A protein surface that mixes greasy side chains, charges and exposed backbone poses a chemical problem: a binder must cover the nonpolar parts without stranding polar groups away from water. Here that surface belongs to an acyl carrier protein from Amycolatopsis, and the binder is a nanobody. Every structure and binding effect described is computed, not measured.

Target: MTTPHPQPDLADLVRRTWVRVLGHDRFTDDDFYFSVGGNSLGATRVMAALGREVGTRLPVRMLFDHQTVATLVAALTARLEANAA

Starting nanobody: QVKLEESGGGSVQAGGSLRLSCAASGHTDRVNRMGWFRQVPGKEREGVARIIVRVRLTWYADSVRDRFTISQDNAKNTVYLQMNSLKLEDTAIYYCTLRFLDYDDDGSPEIVWGQGTQVTVSS

Modelled complex:
Amino acid sequence: MTTPHPQPDLADLVRRTWVRVLGHDRFTDDDFYFSVGGNSLGATRVMAALGREVGTRLPVRMLFDHQTVATLVAALTARLEANAA
Amino acid sequence: QVKLEESGGGSVQAGGSLRLSCAASGHTDRVNRMGWFRQVPGKEREGVARIIVRVRLTWYADSVRDRFTISQDNAKNTVYLQMNSLKLEDTAIYYCTLRFLDYDDDGSPEIVWGQGTQVTVSS
Repeated sequence: MTTPHPQPDLADLVRRTWVRVLGHDRFTDDDFYFSVGGNSLGATRVMAALGREVGTRLPVRMLFDHQTVATLVAALTARLEANAA
Repeated sequence: QVKLEESGGGSVQAGGSLRLSCAASGHTDRVNRMGWFRQVPGKEREGVARIIVRVRLTWYADSVRDRFTISQDNAKNTVYLQMNSLKLEDTAIYYCTLRFLDYDDDGSPEIVWGQGTQVTVSS
């Protein structure tokens, strides 16, 4: 289900970025990146692309620590809230 | 290079509502965040709300979270702050702020400040 609630563009951004790097869309928000064709070079590409879109550098380790779309979105939200205002 | 034009401030009774607007003009292609700070004279400025414009991710200070809503109109490079259920302690000068993408710089992001608009809440 890709319907936003309440208009969370960050989850859509993460999903689109995974699709672009993985080359396919056969995963859910609870699938592990490395179990659906991801590798370490791809993880670097994912985090670099996300950093450009949200306007701050993101450590590659975030994807290793938060390996699903759902958990990565939560981690990104927390990091961006720490940079409030 | 970038100008912020605030509007919508004024006086209102407690429990009332106001909507602030902030329009950005000039070189806006690298805008990352827009938001609002407020300042009571003699105190430090505090963040009120902000939005990361490219992903529409919002943040609110705890004191306003259930009462204020930030939104944006991308076509106009404008953000709005809807302020509901206003309290006496919301009286302050409200400043629109804008930040550019910081990962393309040396890590010293510049904040652009508006001139401020007075909000006065009375009983």

Numbering runs sequentially along each chain, not by an antibody scheme. Initially, the binder's CDR2 loop meets target D9, E53 and the helix around L80, while CDR3 lies along target G55 to R57. Each step edits the incumbent, the best binder so far.

## Step 1: position 33

Problem: If we swap R to Q at position 33, does the binder hold the target differently?

Solution: Yes, it is predicted to lose hold. In CDR1, R33 only grazes target L80, N83 and A84, yet the variant cannot be placed reliably. Such faint contacts do not explain the loss.

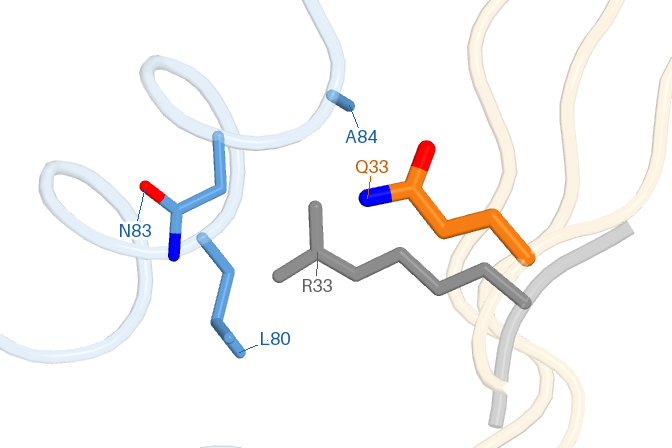
R to Q at position 33 near target L80, N83 and A84, with the old side chain gray, the new orange and target residues blue. In every panel, a dashed line is a polar contact in that particular model; the text goes by what most predictions agree on, which may be fewer bonds.

## Step 2: positions 53, 57 and 100

Problem: Is binding better or worse with V to I at position 53, L to W at position 57 and F to Y at position 100?

Solution: Predicted binding improves, making this the incumbent. In CDR2, W57 extends leucine's contact with target L80 to E81, and I53 gains a backbone hydrogen bond to target Q7. Position 100 stays uninvolved. The broad indole plausibly covers more helix, but the edits share the credit.

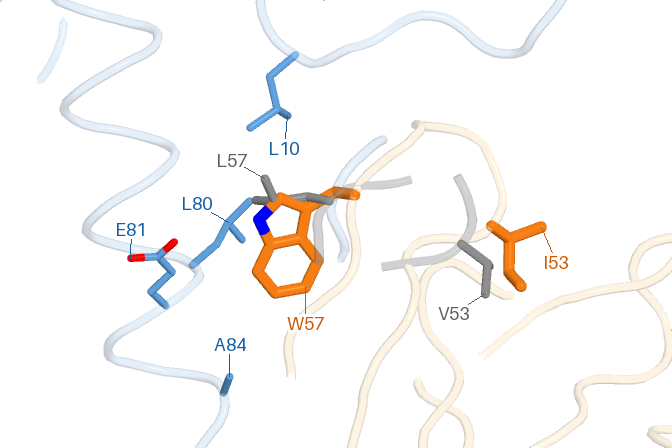
L to W at position 57 and V to I at position 53, with target L10, L80, E81 and A84.

## Step 3: positions 55, 103 and 106

Problem: Do V to I at position 55, Y to D at position 103 and D to V at position 106 undermine the incumbent?

Solution: Yes, predicted binding weakens. Binder residue 55 leaves target D9 and L10 for E53. In CDR3, residue 103 trades contact with target R52 for a backbone bond to R57, which residue 106 stops brushing. Hydrogen bonds to target Q7 also disappear, suggesting a disturbed CDR2.

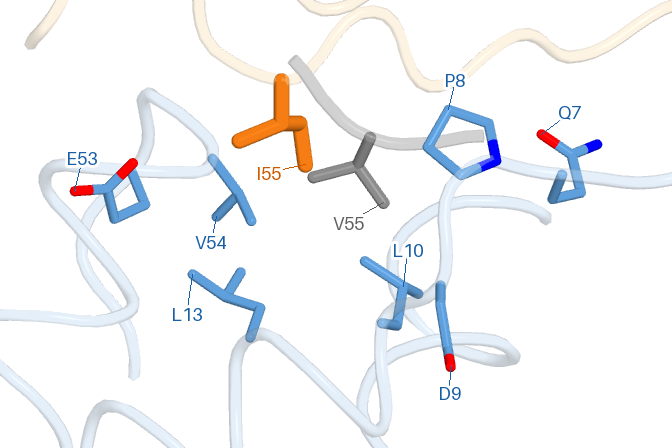
V to I at position 55, with target D9, L10 and E53.

## Step 4: positions 56, 101 and 107

Problem: Does the hold change with R to T at position 56, L to K at position 101 and G to E at position 107?

Solution: Yes, it is predicted to weaken, and the placement becomes uncertain. In the incumbent, binder R56 lines target Q7 to D9, L101 touches target T56, and G107 hydrogen-bonds through its backbone to target R57. Any of the edits could be responsible.

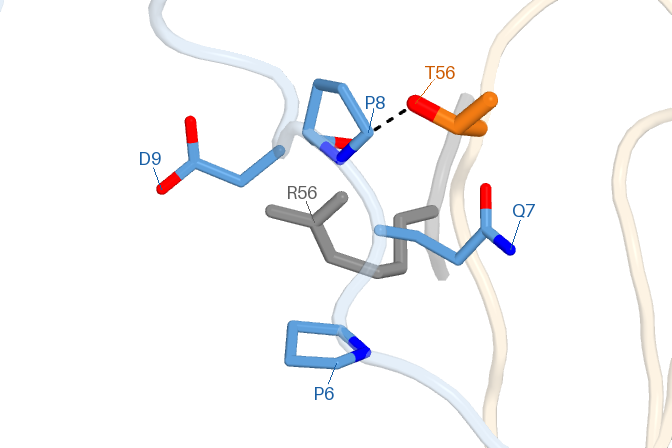
R to T at position 56, with target P6 to D9.

## Step 5: positions 29, 32 and 33

Problem: Would D to S at position 29, N to A at position 32 and R to Q at position 33 bind better or worse?

Solution: Far better, by prediction; this becomes the incumbent. Binder Q33 rests against target V54 and hydrogen-bonds to its backbone, where arginine only hovered. A32 gives up asparagine's bond to target R52, and residue 29 stays uninvolved. Glutamine alone lost in step 1, so its value apparently depends on context, perhaps a smaller neighbour.

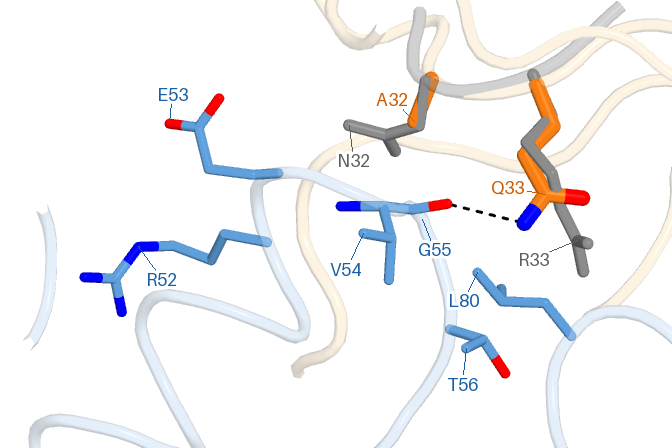
R to Q at position 33 and N to A at position 32, with target R52 to T56.

## Step 6: positions 52, 56 and 59

Problem: Is the incumbent undermined by I to M at position 52, R to L at position 56 and W to E at position 59?

Solution: Yes, severely in the prediction, leaving no trustworthy arrangement. Binder I52 had covered target V54 and L80, R56 had paired with target D9, and W59 had covered target E81, A84 and A85. Replacing a ring with an acid beside target E81 may add repulsion.

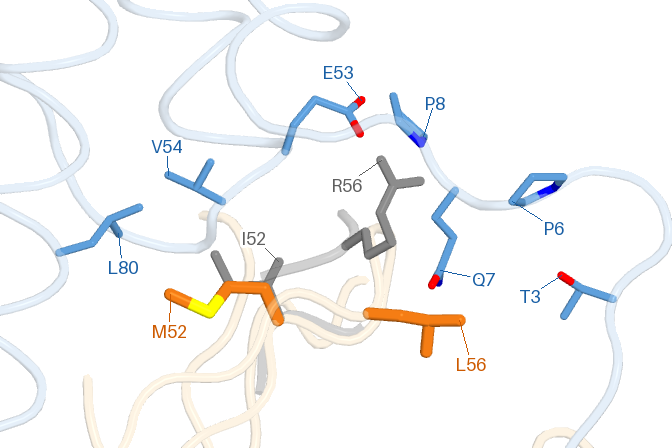
R to L at position 56 and I to M at position 52, laid onto the earlier pose, with target Q7, P8, V54 and L80.

## Step 7: positions 52, 54 and 101

Problem: If we introduce I to K at position 52, R to W at position 54 and L to P at position 101, does the hold change?

Solution: Yes, predicted hold falls sharply, and no dependable complex emerges. Lysine puts a charge where isoleucine met nonpolar target V54 and L80, tryptophan cannot keep the salt bridge to target E53, and proline constrains a lightly engaged part of CDR3. Their costs cannot be separated.

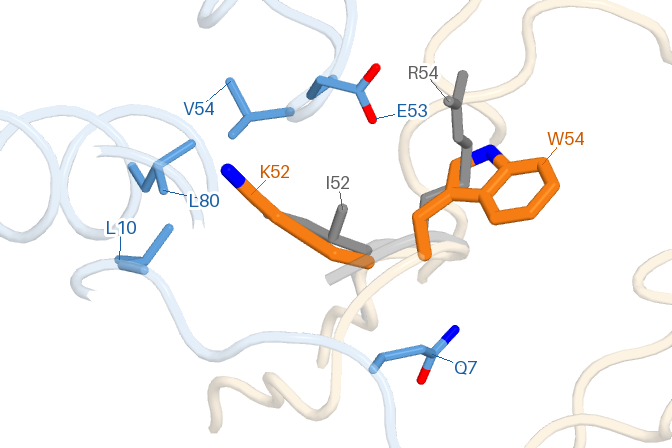
R to W at position 54 and I to K at position 52, laid onto the earlier pose, with target E53, V54 and L80.

## Step 8: position 50

Problem: Suppose we are weighing an order for the variant with R to L at position 50. How does its binding compare with the incumbent's?

Solution: It is far worse, as modelled. Both side chains touch target A84, but binder I53 loses its bond to target Q7, and binder V55 leaves target D9 and L10. Arginine may help position CDR2 as a whole.

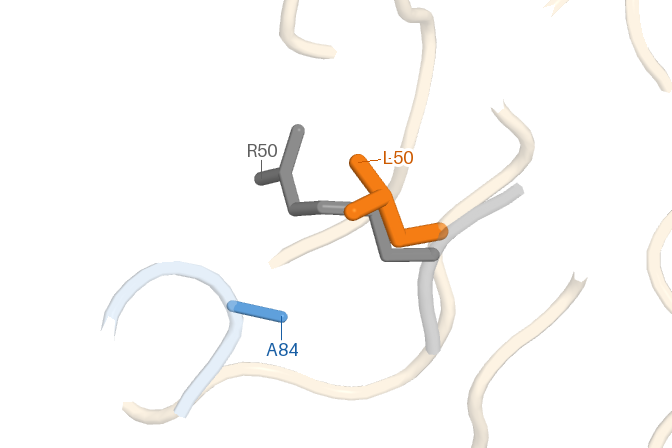
R to L at position 50, with target A84.

## Step 9: positions 33, 54 and 56

Problem: Do Q to R at position 33, R to N at position 54 and R to G at position 56 undermine the incumbent?

Solution: Yes, predicted binding drops steeply, with no reliable placement. The edits remove the glutamine bonded to target V54 and the arginines paired with target E53 and D9. Losing these together may be too much.

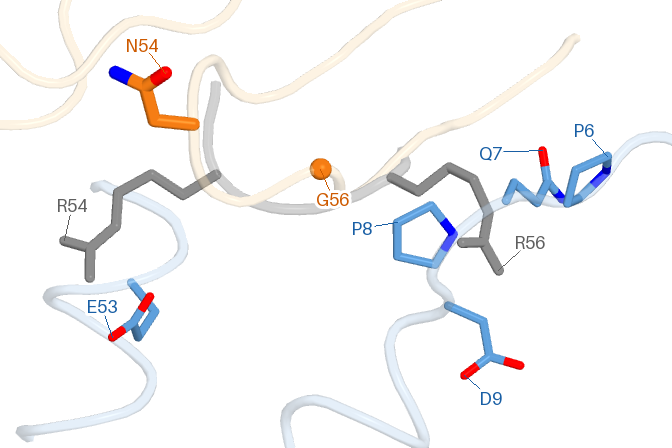
R to G at position 56 and R to N at position 54, with target P6 to D9 and E53.

## Step 10: position 56

Problem: With R to H at position 56, does the binder hold on differently?

Solution: Not really; predicted hold is similar, and the incumbent stays. Histidine loses the salt bridge to target D9 but still touches Q7 and keeps the backbone-to-backbone bond with P8. That charge pair seems dispensable, perhaps because water competes for exposed charges.

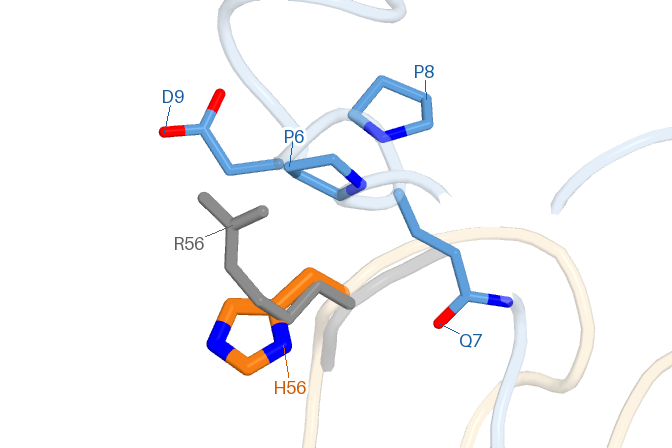
R to H at position 56, with target P6 to D9.

## Step 11: positions 52, 99 and 103

Problem: Is binding better or worse after I to M at position 52, R to K at position 99 and Y to D at position 103?

Solution: Predicted binding is far worse. Binder M52 keeps target L80 but loses V54, residue 99 loses its faint contacts, and D103 only skims target R57, where tyrosine covered T56 and R57. The binder moves and its Q33 bond breaks. Reduced nonpolar coverage is a possible cause.

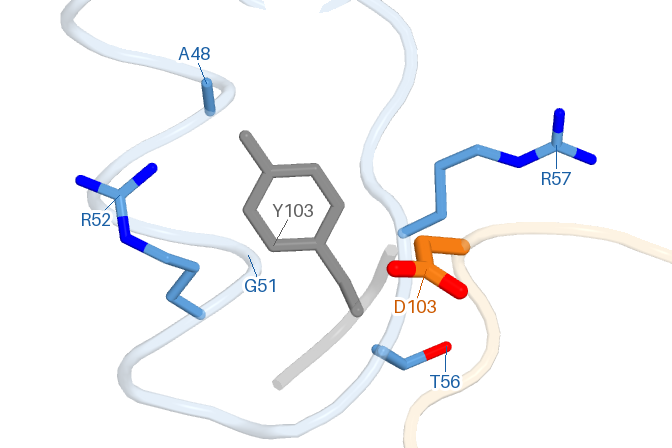
Y to D at position 103, with target R52, T56 and R57.

## Step 12: position 33

Problem: Does Q to S at position 33 undermine the incumbent?

Solution: Yes, predicted binding declines. Serine is probably too short to reach the backbone of target V54 as glutamine does. The binder resettles, losing contacts around target Q7, D9 and L10.

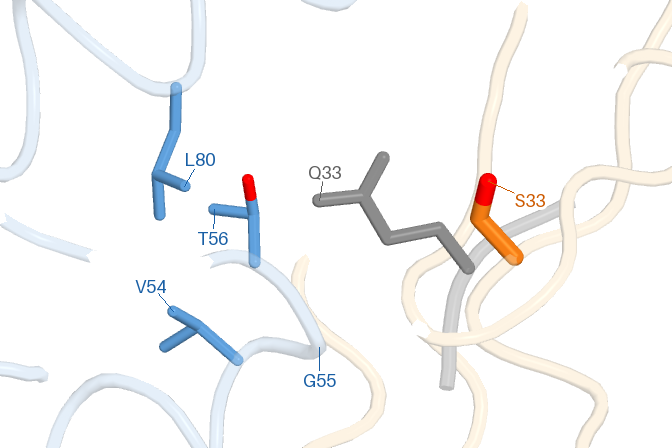
Q to S at position 33, with target V54 to T56 and L80.

## Step 13: position 50

Problem: If we swap R to M at position 50, does the hold change?

Solution: Yes, it is predicted to loosen. Methionine still meets target A84, but the binder shifts and loses hydrogen bonds to target Q7. As with leucine, nonpolar contact seems an inadequate substitute for arginine's reach and charged tip.

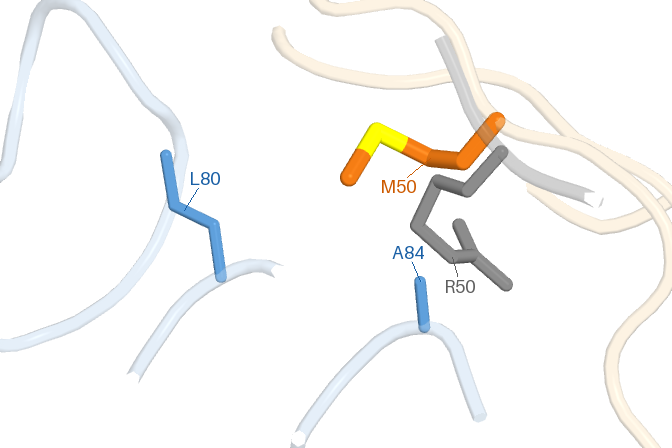
R to M at position 50, with target L80 and A84.

## Step 14: position 57

Problem: Does W to A at position 57 bind better or worse?

Solution: Far worse in the prediction, with no credible binding geometry. Binder W57 spans target L10, L80 and E81, linking two helices. A methyl group cannot cover that area, so this lone edit suggests the ring is an anchor.

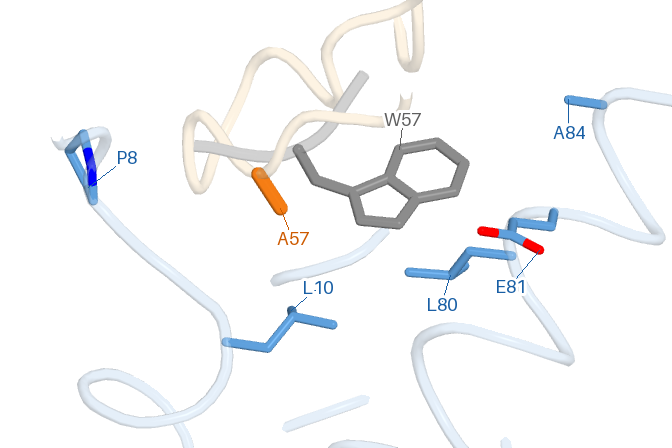
W to A at position 57, with target L10, L80 and E81.

## Step 15: position 101

Problem: Does L to W at position 101 undermine the incumbent?

Solution: No, it is predicted to keep pace, and leucine stays. Leucine brushes target G51 to E53, whereas tryptophan lies against R52. Rings can suit arginine, but this contact may be too peripheral to matter.

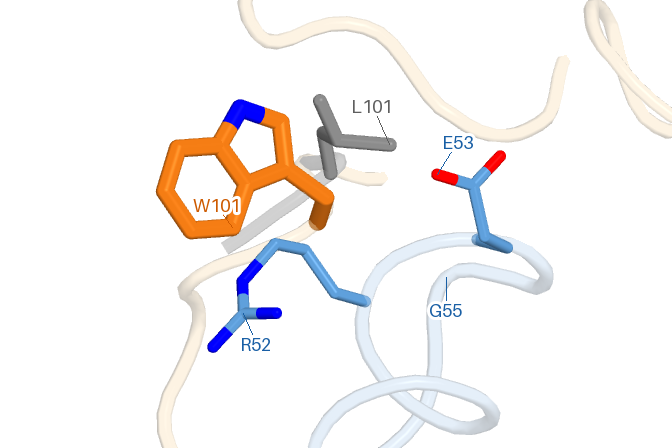
L to W at position 101, with target R52, E53 and G55.

## Step 16: position 109

Problem: With P to I at position 109, does the binder hold on differently?

Solution: Yes, it is predicted to hold better, and becomes the incumbent. Proline makes no lasting contact, while isoleucine reaches from CDR3 onto target G55 and T56, although binder Y103 loses target R57. Glycine leaves backbone exposed, which a branched nonpolar side chain may cover well.

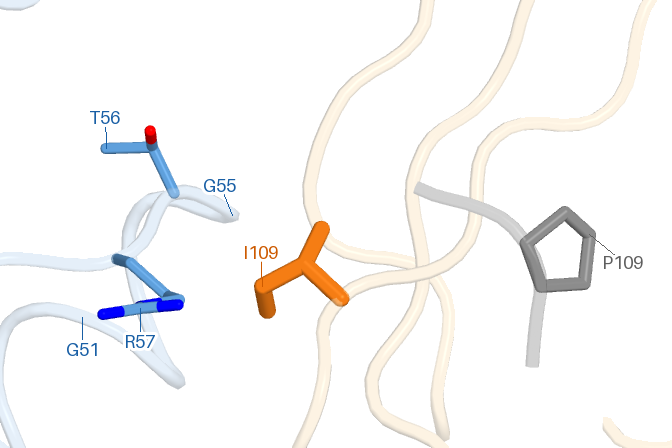
P to I at position 109, with the old binder laid onto the new pose beside target G55, T56 and R57.

## Step 17: position 33

Problem: Is Q to R at position 33 better or worse for binding?

Solution: Worse; predicted binding drops. Arginine bonds to the backbone of target A84 instead of V54, and binder framework G47 loses its backbone bond with target A85. In this setting the longer side chain appears to fit less well.

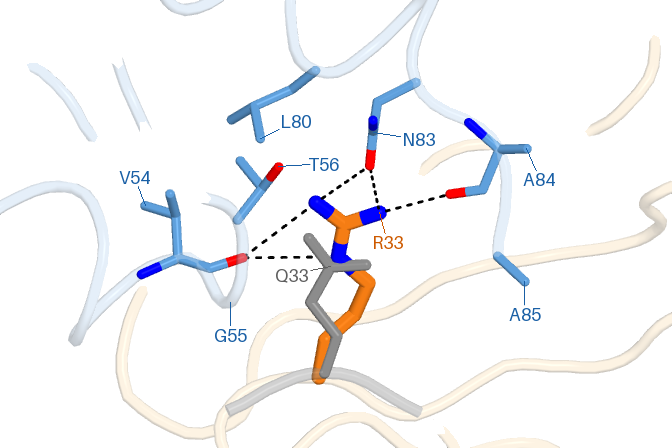
Q to R at position 33, with target V54, A84 and A85.

## Step 18: positions 33, 57 and 111

Problem: Do Q to R at position 33, W to L at position 57 and I to T at position 111 undermine the incumbent?

Solution: Yes, predicted binding weakens. Binder R33 bonds to the backbones of target V54 and A84, but L57 keeps only target L80, releasing L10 and E81. Residue 111 remains uninvolved. The binder shifts, and the added hydrogen bonding apparently cannot offset the losses.

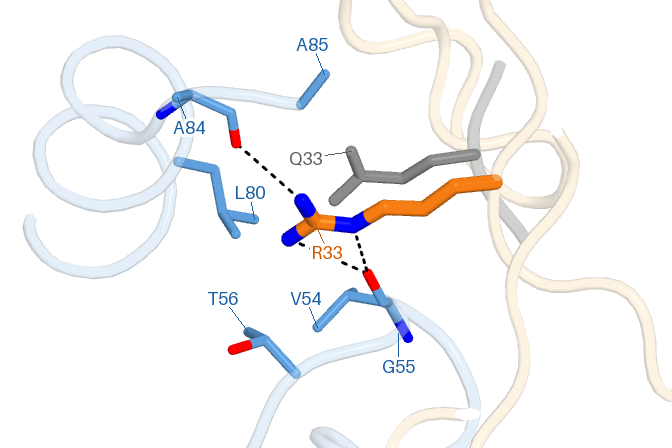
Q to R at position 33, with target V54, G55 and A84.

## Step 19: positions 33, 54 and 101

Problem: Does the hold change with Q to N at position 33, R to G at position 54 and L to G at position 101?

Solution: Not really; predicted hold is about equal, so the incumbent stays. Binder N33 preserves the bond to target V54, while the glycines surrender the salt bridge to target E53 and the contact with target R52. Both seem expendable in this combination.

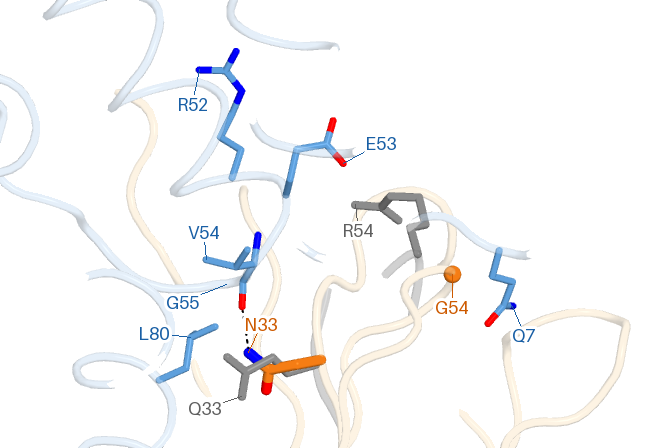
Q to N at position 33 and R to G at position 54, with target R52, E53 and V54.

## What this target wants

The best design carries the edits of steps 2, 5 and 16, and is predicted to bind far better than the start, with a confidently modelled interface.

Final nanobody: QVKLEESGGGSVQAGGSLRLSCAASGHTSRVAQMGWFRQVPGKEREGVARIIIRVRWTWYADSVRDRFTISQDNAKNTVYLQMNSLKLEDTAIYYCTLRYLDYDDDGSIEIVWGQGTQVTVSS

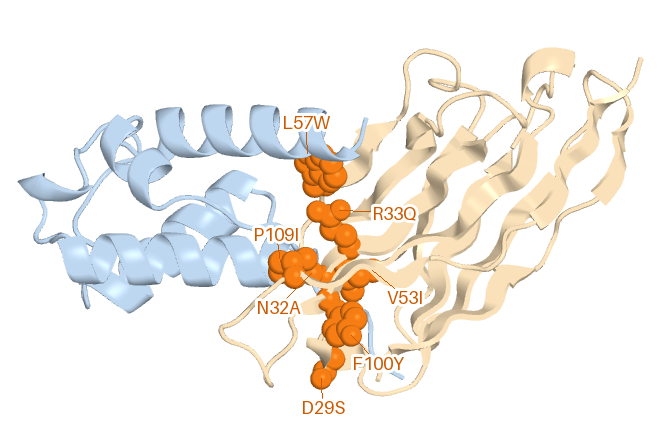
The final complex, with the target pale blue, the binder pale orange and side chains differing from the start as orange spheres.

The predictions favor a broad ring at binder position 57 across target L10, L80 and E81, isoleucine at 109 over target G55 and T56, and arginine at 50 beside target A84. With alanine at 32, position 33 suits an amide that reaches the backbone of target V54. Binder I52, V55, W59 and Y103 look worth keeping, though they change only in groups.

The salt bridges from binder positions 54 and 56 each appear negotiable, as does side-chain size at 101. The predictions argue against shrinking W57, putting leucine or methionine at 50, and placing serine or arginine at 33 in the final design.